Editing a nanobody against isopentenyl-diphosphate delta-isomerase

The target is isopentenyl-diphosphate delta-isomerase from Rhodococcus.

Target sequence: MTLEPDLDIRRHVRLVDDASSDLGIVDKLHAHKDGGVRHRAFSVFMFSLDRRLLLQQRAATKYHWPLVWSNSCCGHPLSKSSVLGDAALRLQQELNVQAIDLTEAGTVEYRFDDSASDLTEWELNHVLFGTIGSTVAPNPDEVAATELVTPQQLREACAGRNVSAWFSTVLDTLLTSEVFLESKFSSEWQPTQGDRQ

Starting nanobody, numbered sequentially along the chain: QVQLVESGGGLAQAGGSLRLSCAASGRLFDNARMAWFRQPPGKEREFVAAGSWAGGVTYYADSVKGRFTISRDNAKNTVYLQMNSLKPEDTAVYYCAATENPFGSIFWNADYWGQGTQVTVSS

Predicted structure:
Amino acid sequence: MTLEPDLDIRRHVRLVDDASSDLGIVDKLHAHKDGGVRHRAFSVFMFSLDRRLLLQQRAATKYHWPLVWSNSCCGHPLSKSSVLGDAALRLQQELNVQAIDLTEAGTVEYRFDDSASDLTEWELNHVLFGTIGSTVAPNPDEVAATELVTPQQLREACAGRNVSAWFSTVLDTLLTSEVFLESKFSSEWQPTQGDRQ
Amino acid sequence: QVQLVESGGGLAQAGGSLRLSCAASGRLFDNARMAWFRQPPGKEREFVAAGSWAGGVTYYADSVKGRFTISRDNAKNTVYLQMNSLKPEDTAVYYCAATENPFGSIFWNADYWGQGTQVTVSS
Repeated sequence: MTLEPDLDIRRHVRLVDDASSDLGIVDKLHAHKDGGVRHRAFSVFMFSLDRRLLLQQRAATKYHWPLVWSNSCCGHPLSKSSVLGDAALRLQQELNVQAIDLTEAGTVEYRFDDSASDLTEWELNHVLFGTIGSTVAPNPDEVAATELVTPQQLREACAGRNVSAWFSTVLDTLLTSEVFLESKFSSEWQPTQGDRQ
Repeated sequence: QVQLVESGGGLAQAGGSLRLSCAASGRLFDNARMAWFRQPPGKEREFVAAGSWAGGVTYYADSVKGRFTISRDNAKNTVYLQMNSLKPEDTAVYYCAATENPFGSIFWNADYWGQGTQVTVSS
């Protein structure tokens, strides 16, 4: 029996079948245990006015992937009609930040197992981007640190950082989307023919 | 450290098939991302296909979607590009690339490149 509990974007996820049709809402931990259950997620890439990318480090108290660096914000949409609205809510909850022109770039499906925690990320991920529209004030219950990076700083990667398993996958999805390539950020973040060196 | 060596190129007829291989000598991390690029005559190098096998994700350029398939044999440390329904426009030097950078994008930040293999498709 599927129950429709009081919805909480921090605790619930929306399941999807192979055709990406809605299968209802379940508890977040249930969706990540025992090999995982396929569900919707989003990943947000927020850019400053000078076109730097906001990275976050997950709080030490997070059950899954503590202290791991990733894109600006990740979460699980619960809205049937708008992943963008749910993403804006999580941006407020995690970073106390407003987004300007929050836009969906595309989707990607992946499955990552974490044998250390016995949890699985099996997600149809909506990759989103937008402009930072207010002061970033991280919620320490959710976020340990933030950093704004240039494309060069990101390409050089910081040694010793733990990075989310999904980061490169969602970044690749963003950088190859037509919507992003047509955006004001593309001149700074546009893929090149690899380093010419 | 790591060397990438492409093979399997050659001459094909339009509508035909070829399978390219990219063997990595040396140690790549199991989660390394690998891709194929190509350089058509007189044009800049362009993306063809990429894979991130840790997450089961593949990417394809619009021009090759449905015709080309990227895959990896971890036991042989080899990446393949199956090219079906070949067109004269697929004529190019094909390059294999890889990155192990966890913040990197295979589309711009490849750590390793092969020397290329020629594919020629005649009409």

All structures and binding outcomes here are computed predictions, and none comes from an experiment.

Problem 1. The starting design is the first reference. In its CDR3, the backbone of Gly104 hydrogen-bonds to target Ser168. What does Gly104Leu do?

Solution. Predicted binding is much weaker, and the model cannot place the nanobody reliably. With its present neighbours, this position may lack room for leucine. The reference stays.

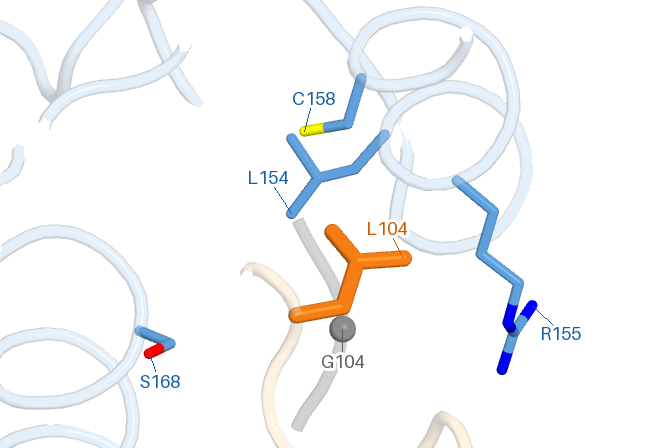
Gly104Leu near target Cys158 and Ser168, with the old side chain gray, the new one orange and target residues blue. Only one of the repeated predictions is pictured each time, with dashes for its possible hydrogen bonds; the discussion ignores those that don't recur across predictions.

Problem 2. In CDR3, Trp108 lies against target Arg155, Leu175, Trp189 and Pro191, and Asn109 touches Arg155. How do Trp108Leu and Asn109Phe fare together?

Solution. They give a predicted gain and enter the reference. Leu108 keeps Leu175 and Trp189, Phe109 rests on Arg155, and both backbones hydrogen-bond to target Thr192. Redistributing hydrophobic bulk may improve the fit, though neither edit can be credited alone.

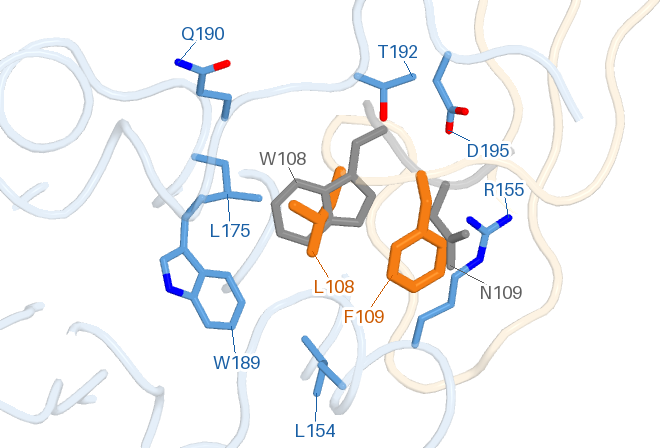
Trp108Leu and Asn109Phe beside target Arg155, Leu175, Trp189 and Thr192.

Problem 3. Gly55 in CDR2 only grazes the target from Glu109 to Phe112. What is the effect of Gly55Arg?

Solution. The edit is predicted to be neutral and is not kept. Arg55 reaches target Ala165, and binder Tyr59 trades its hydrogen bond with target Thr173 for one with Asp172. Other contacts come and go, and may cancel out.

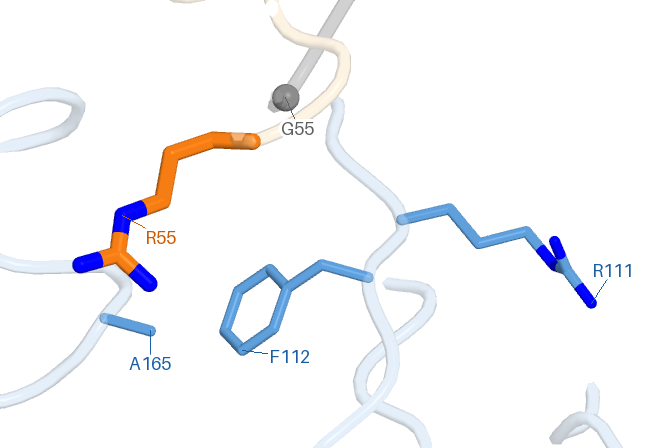
Gly55Arg with target Arg111, Phe112 and Ala165.

Problem 4. Tyr59 in CDR2 rests on target Asp172 and hydrogen-bonds to Thr173 and the Thr169 backbone. The backbone of Ile106 in CDR3 bonds to target Thr192. What follows from Tyr59Phe with Ile106Lys?

Solution. The predicted loss is large, with no dependable bound structure, so both are dropped. Phenylalanine lacks the hydroxyl that lets tyrosine bond to the target helix, but the new charge at 106 could equally be responsible.

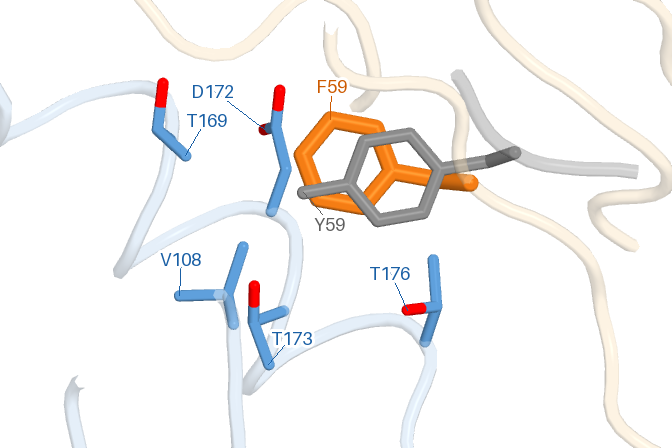
Tyr59Phe beside target Thr169, Asp172 and Thr173.

Problem 5. CDR3's Phe107 contacts target Asp172, Thr176 and Pro191 and bonds through its backbone to Thr192. Leu108 contacts Leu175 and Trp189 and also bonds to Thr192. What happens with Phe107Arg and Leu108Ile?

Solution. By the model, this variant is far less likely to bind, and its position is uncertain. Arginine may bring charge into a partly nonpolar patch, or isoleucine's branching may spoil the fit. The reference is unchanged.

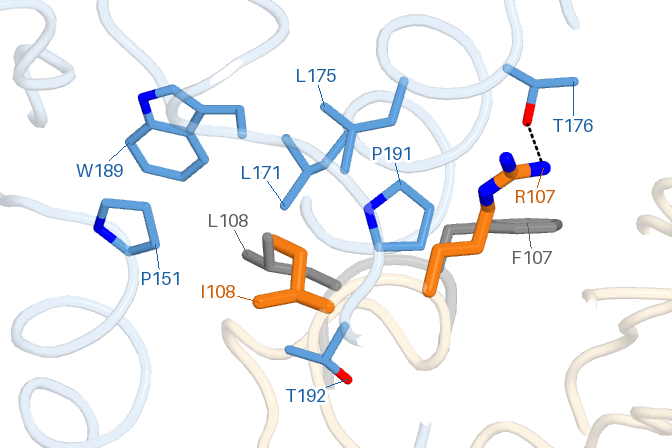
Phe107Arg and Leu108Ile near target Leu175, Thr176, Trp189 and Pro191.

Problem 6. Phe107 still lies against target Asp172, Thr176 and Pro191. How does Phe107Ile compare?

Solution. Predicted binding is stronger, and the edit is carried forward. Ile107 keeps Asp172 and Thr176 and adds Leu175, giving up Pro191 and the Thr192 bonds. The backbone of binder Ile106 now bonds to Asp172, and framework Phe47 meets Thr176. A smaller hydrophobic group probably lets CDR3 settle against the helix.

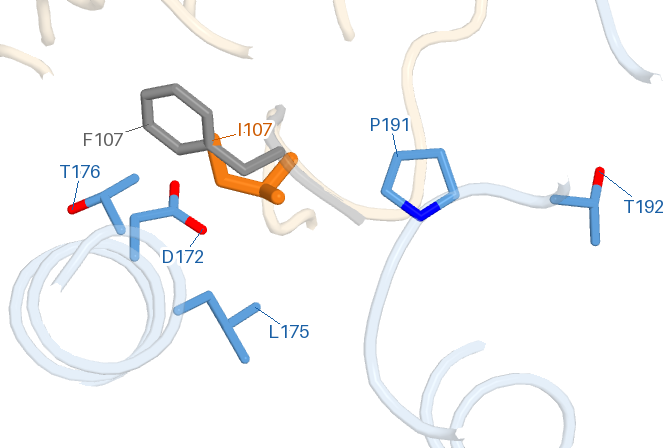
Phe107Ile with target Asp172, Leu175, Thr176 and Pro191.

Problem 7. Val57 in CDR2 touches target Tyr110 and Thr169, while Asp111 in CDR3 forms a salt bridge with target Arg155. What do Val57Ala and Asp111Gln do?

Solution. Predicted binding is about the same, and the reference stands. Ala57 only brushes the target, and Gln111 has no lasting contact. Neither the valine's packing nor the salt bridge seems essential here.

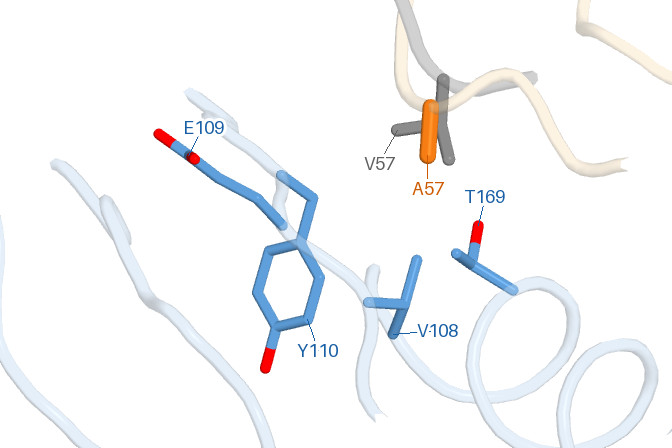
Val57Ala near target Val108, Tyr110 and Thr169.

Problem 8. With Ile107 in place, Gly55 in CDR2 skims target Arg111 and Phe112. What does Gly55Arg do in this setting?

Solution. The predicted effect is positive, and Arg55 joins the reference. It lies against target Phe112, while binder Phe37, Val57 and Tyr59 gain contacts with target Pro191, Val108 and Thr173, respectively. Since the same edit was neutral before, its value may depend on how CDR3 seats the nanobody.

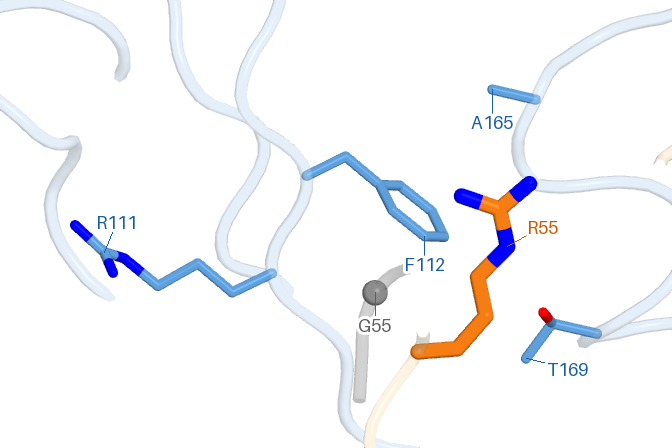
Gly55Arg with target Phe112, Ala165 and Thr169.

Problem 9. Ser105 in CDR3 touches target Leu171 and hydrogen-bonds to Asp172. What is the result of Ser105Arg?

Solution. The edit is predicted to be strongly deleterious, yields no trustworthy complex and is discarded. Arginine could pair with aspartate in principle, but this spot against the helix probably fits only a small side chain.

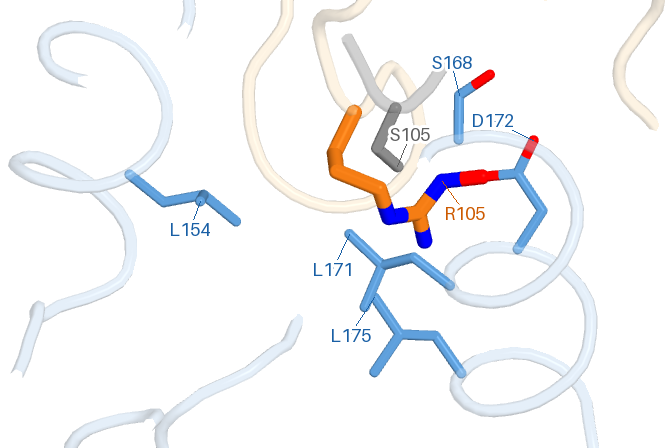
Ser105Arg beside target Ser168, Leu171 and Asp172.

Problem 10. In CDR3, Phe103 touches target Val163, and Gly104 grazes Cys158 and Ser168. Ile107 contacts target Asp172, Leu175 and Thr176, and Leu108 contacts Leu175, Trp189 and Gln190. How do Phe103Gln, Gly104Tyr, Ile107Arg and Leu108Gly fare?

Solution. Predicted binding falls sharply, and no clear binding position emerges. Losing both hydrophobic side chains around target Leu175 is a plausible cause, though the edits cannot be separated. None is kept.

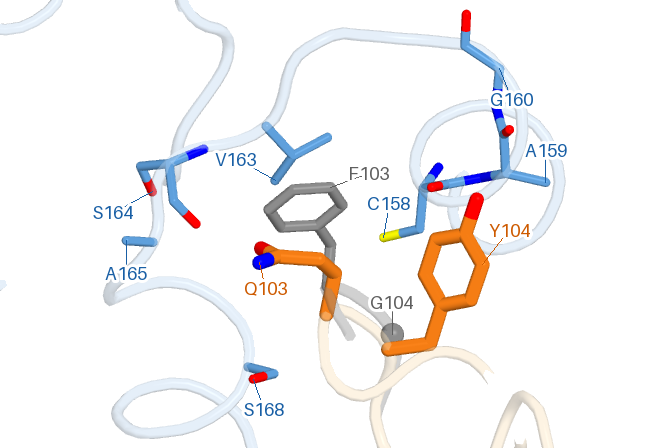
Phe103Gln and Gly104Tyr, overlaid on the reference pose, near target Cys158, Val163 and Ser168.

Problem 11. Val57 in CDR2 touches target Val108 and Thr169. In CDR3, the Ile106 backbone bonds to target Asp172, Leu108 contacts Leu175, Trp189 and Gln190, and Asp111 pairs with Arg155. What comes of Val57Phe, Ile106Asn, Leu108Ser and Asp111Gln?

Solution. A large predicted loss leaves the reference in place, and the model finds no convincing complex. Gln111 was tolerated earlier, so suspicion falls on crowding at 57 or lost hydrophobic character at 106 and 108.

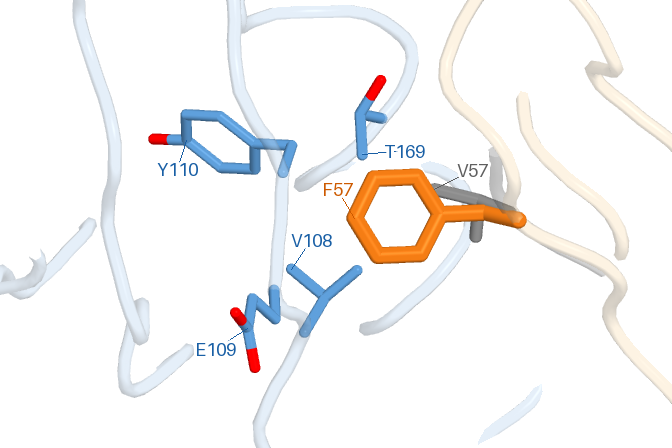
Val57Phe, overlaid on the reference pose, near target Val108, Tyr110 and Thr169.

Problem 12. Gly104 in CDR3 makes only faint contact with target Cys158 and Ser168. What does Gly104Thr do?

Solution. The predicted effect is neutral, so glycine stays. Thr104 merely brushes target Phe167, Ser168 and Leu171. This modest side chain apparently fits but adds little.

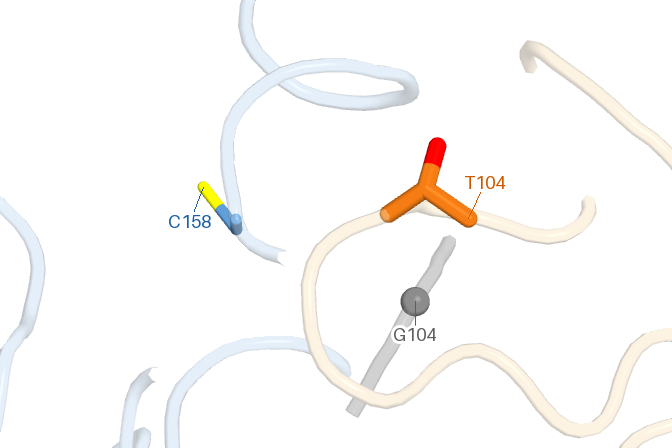
Gly104Thr near target Cys158.

Problem 13. Arg33 in CDR1 hydrogen-bonds to target Ser168, and Ser52 in CDR2 has no regular target contact. What happens with Arg33Lys and Ser52Glu?

Solution. The pair is predicted to be beneficial and is adopted. Lys33 keeps the Ser168 bond, and Glu52 touches and hydrogen-bonds to target Thr169, although binder Arg55 leaves target Phe112. Glutamate's longer reach may help, but its share is not isolated.

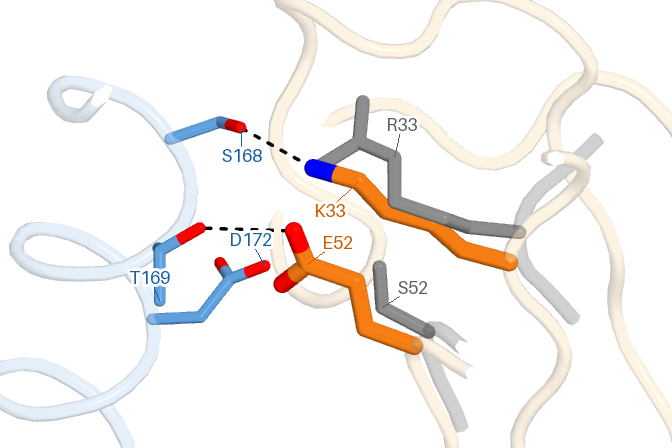
Arg33Lys and Ser52Glu with target Ser168, Thr169 and Asp172.

Problem 14. In CDR3, Phe103 now rests on target Ala165, Gly104 grazes Ser168, and Glu100 and Ala110 make no sustained contact. How do Glu100Gln, Phe103Gly, Gly104Leu and Ala110Pro fare?

Solution. This variant is more likely to bind, by the model, and becomes the reference. Gly103 and Leu104 lightly touch target Cys158 and Ser168, with Leu104 also near Arg155, while Gln100 and Pro110 still have no steady partner. These contacts do not explain the gain. Removing Phe103 may make room for the leucine that was so costly in the first trial, though other positions have also changed since then.

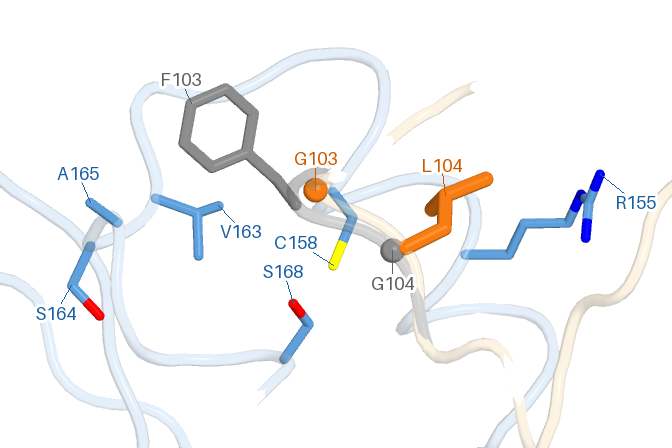
Phe103Gly and Gly104Leu near target Arg155, Cys158 and Ser168.

Problem 15. In CDR2, Arg55 now hydrogen-bonds to target Thr169 and the Ala165 backbone, while Tyr59 bonds to the Thr169 backbone and rests on Asp172 and Thr173. In CDR3, Gly103 skims target Cys158 and Ser168, and Ser105 bonds to Asp172. What do Arg55Leu, Tyr59Asn, Gly103Leu and Ser105His do?

Solution. Predicted binding is much weaker, and the reference holds. Leu55 touches target Phe112, Asn59 bonds to Thr173, and Leu103 makes only glancing contacts. His105 lies against target Phe167, Ser168 and Leu171 and bonds to the Ser168 backbone. Binder Lys33 gains a salt bridge with Asp172, but the hydrogen bonds from 55 and 59 to Thr169, and from 105 and 106 to Asp172, disappear. The new contacts probably cannot replace that network.

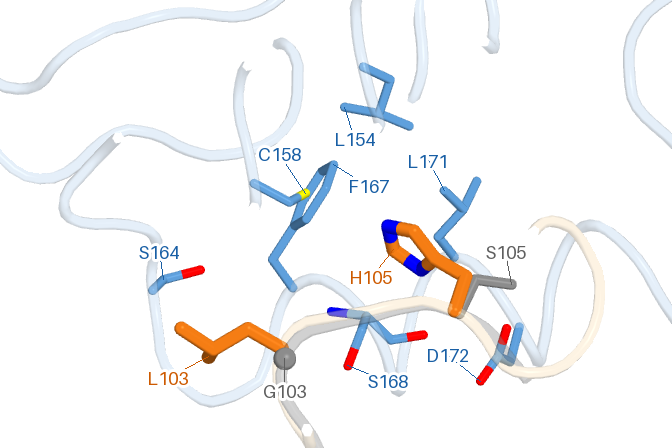
Ser105His and Gly103Leu near target Cys158, Ser168, Leu171 and Asp172.

The best design overall comes from trial 14. Its predicted binding is far stronger than that of the starting nanobody, and its interface is modelled with confidence.

Final sequence: QVQLVESGGGLAQAGGSLRLSCAASGRLFDNAKMAWFRQPPGKEREFVAAGEWARGVTYYADSVKGRFTISRDNAKNTVYLQMNSLKPEDTAVYYCAATQNPGLSIILFPDYWGQGTQVTVSS

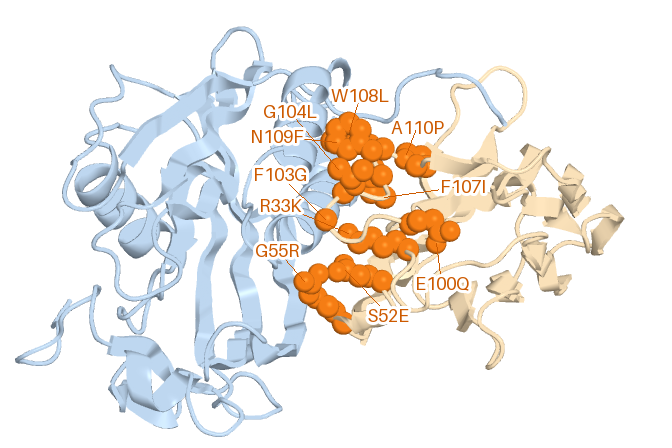
The final complex, with the target pale blue, the binder pale orange and side chains that differ from the start as orange spheres.

The predictions favor a binder that hydrogen-bonds along the target helix carrying Ser168, Thr169 and Asp172. Binder Lys33 and the Pro102 backbone meet Ser168; Glu52, Arg55 and Tyr59 meet Thr169; and a small, polar Ser105 joins the Ile106 backbone at Asp172. Beside this network, they favor medium-sized hydrophobic residues, Ile107 and Leu108, around target Leu175, Thr176 and Trp189, with aromatic Phe109 against Pro151, Leu154 and Arg155. Binder Val57 and the Asp111 salt bridge appear less important.

The predictions argue against arginine at binder position 105 and against large side chains at both 103 and 104. With less certainty, because these edits came in groups, they also discourage replacing Tyr59, putting polar or charged residues at 106 to 108, or removing the side chain at 108.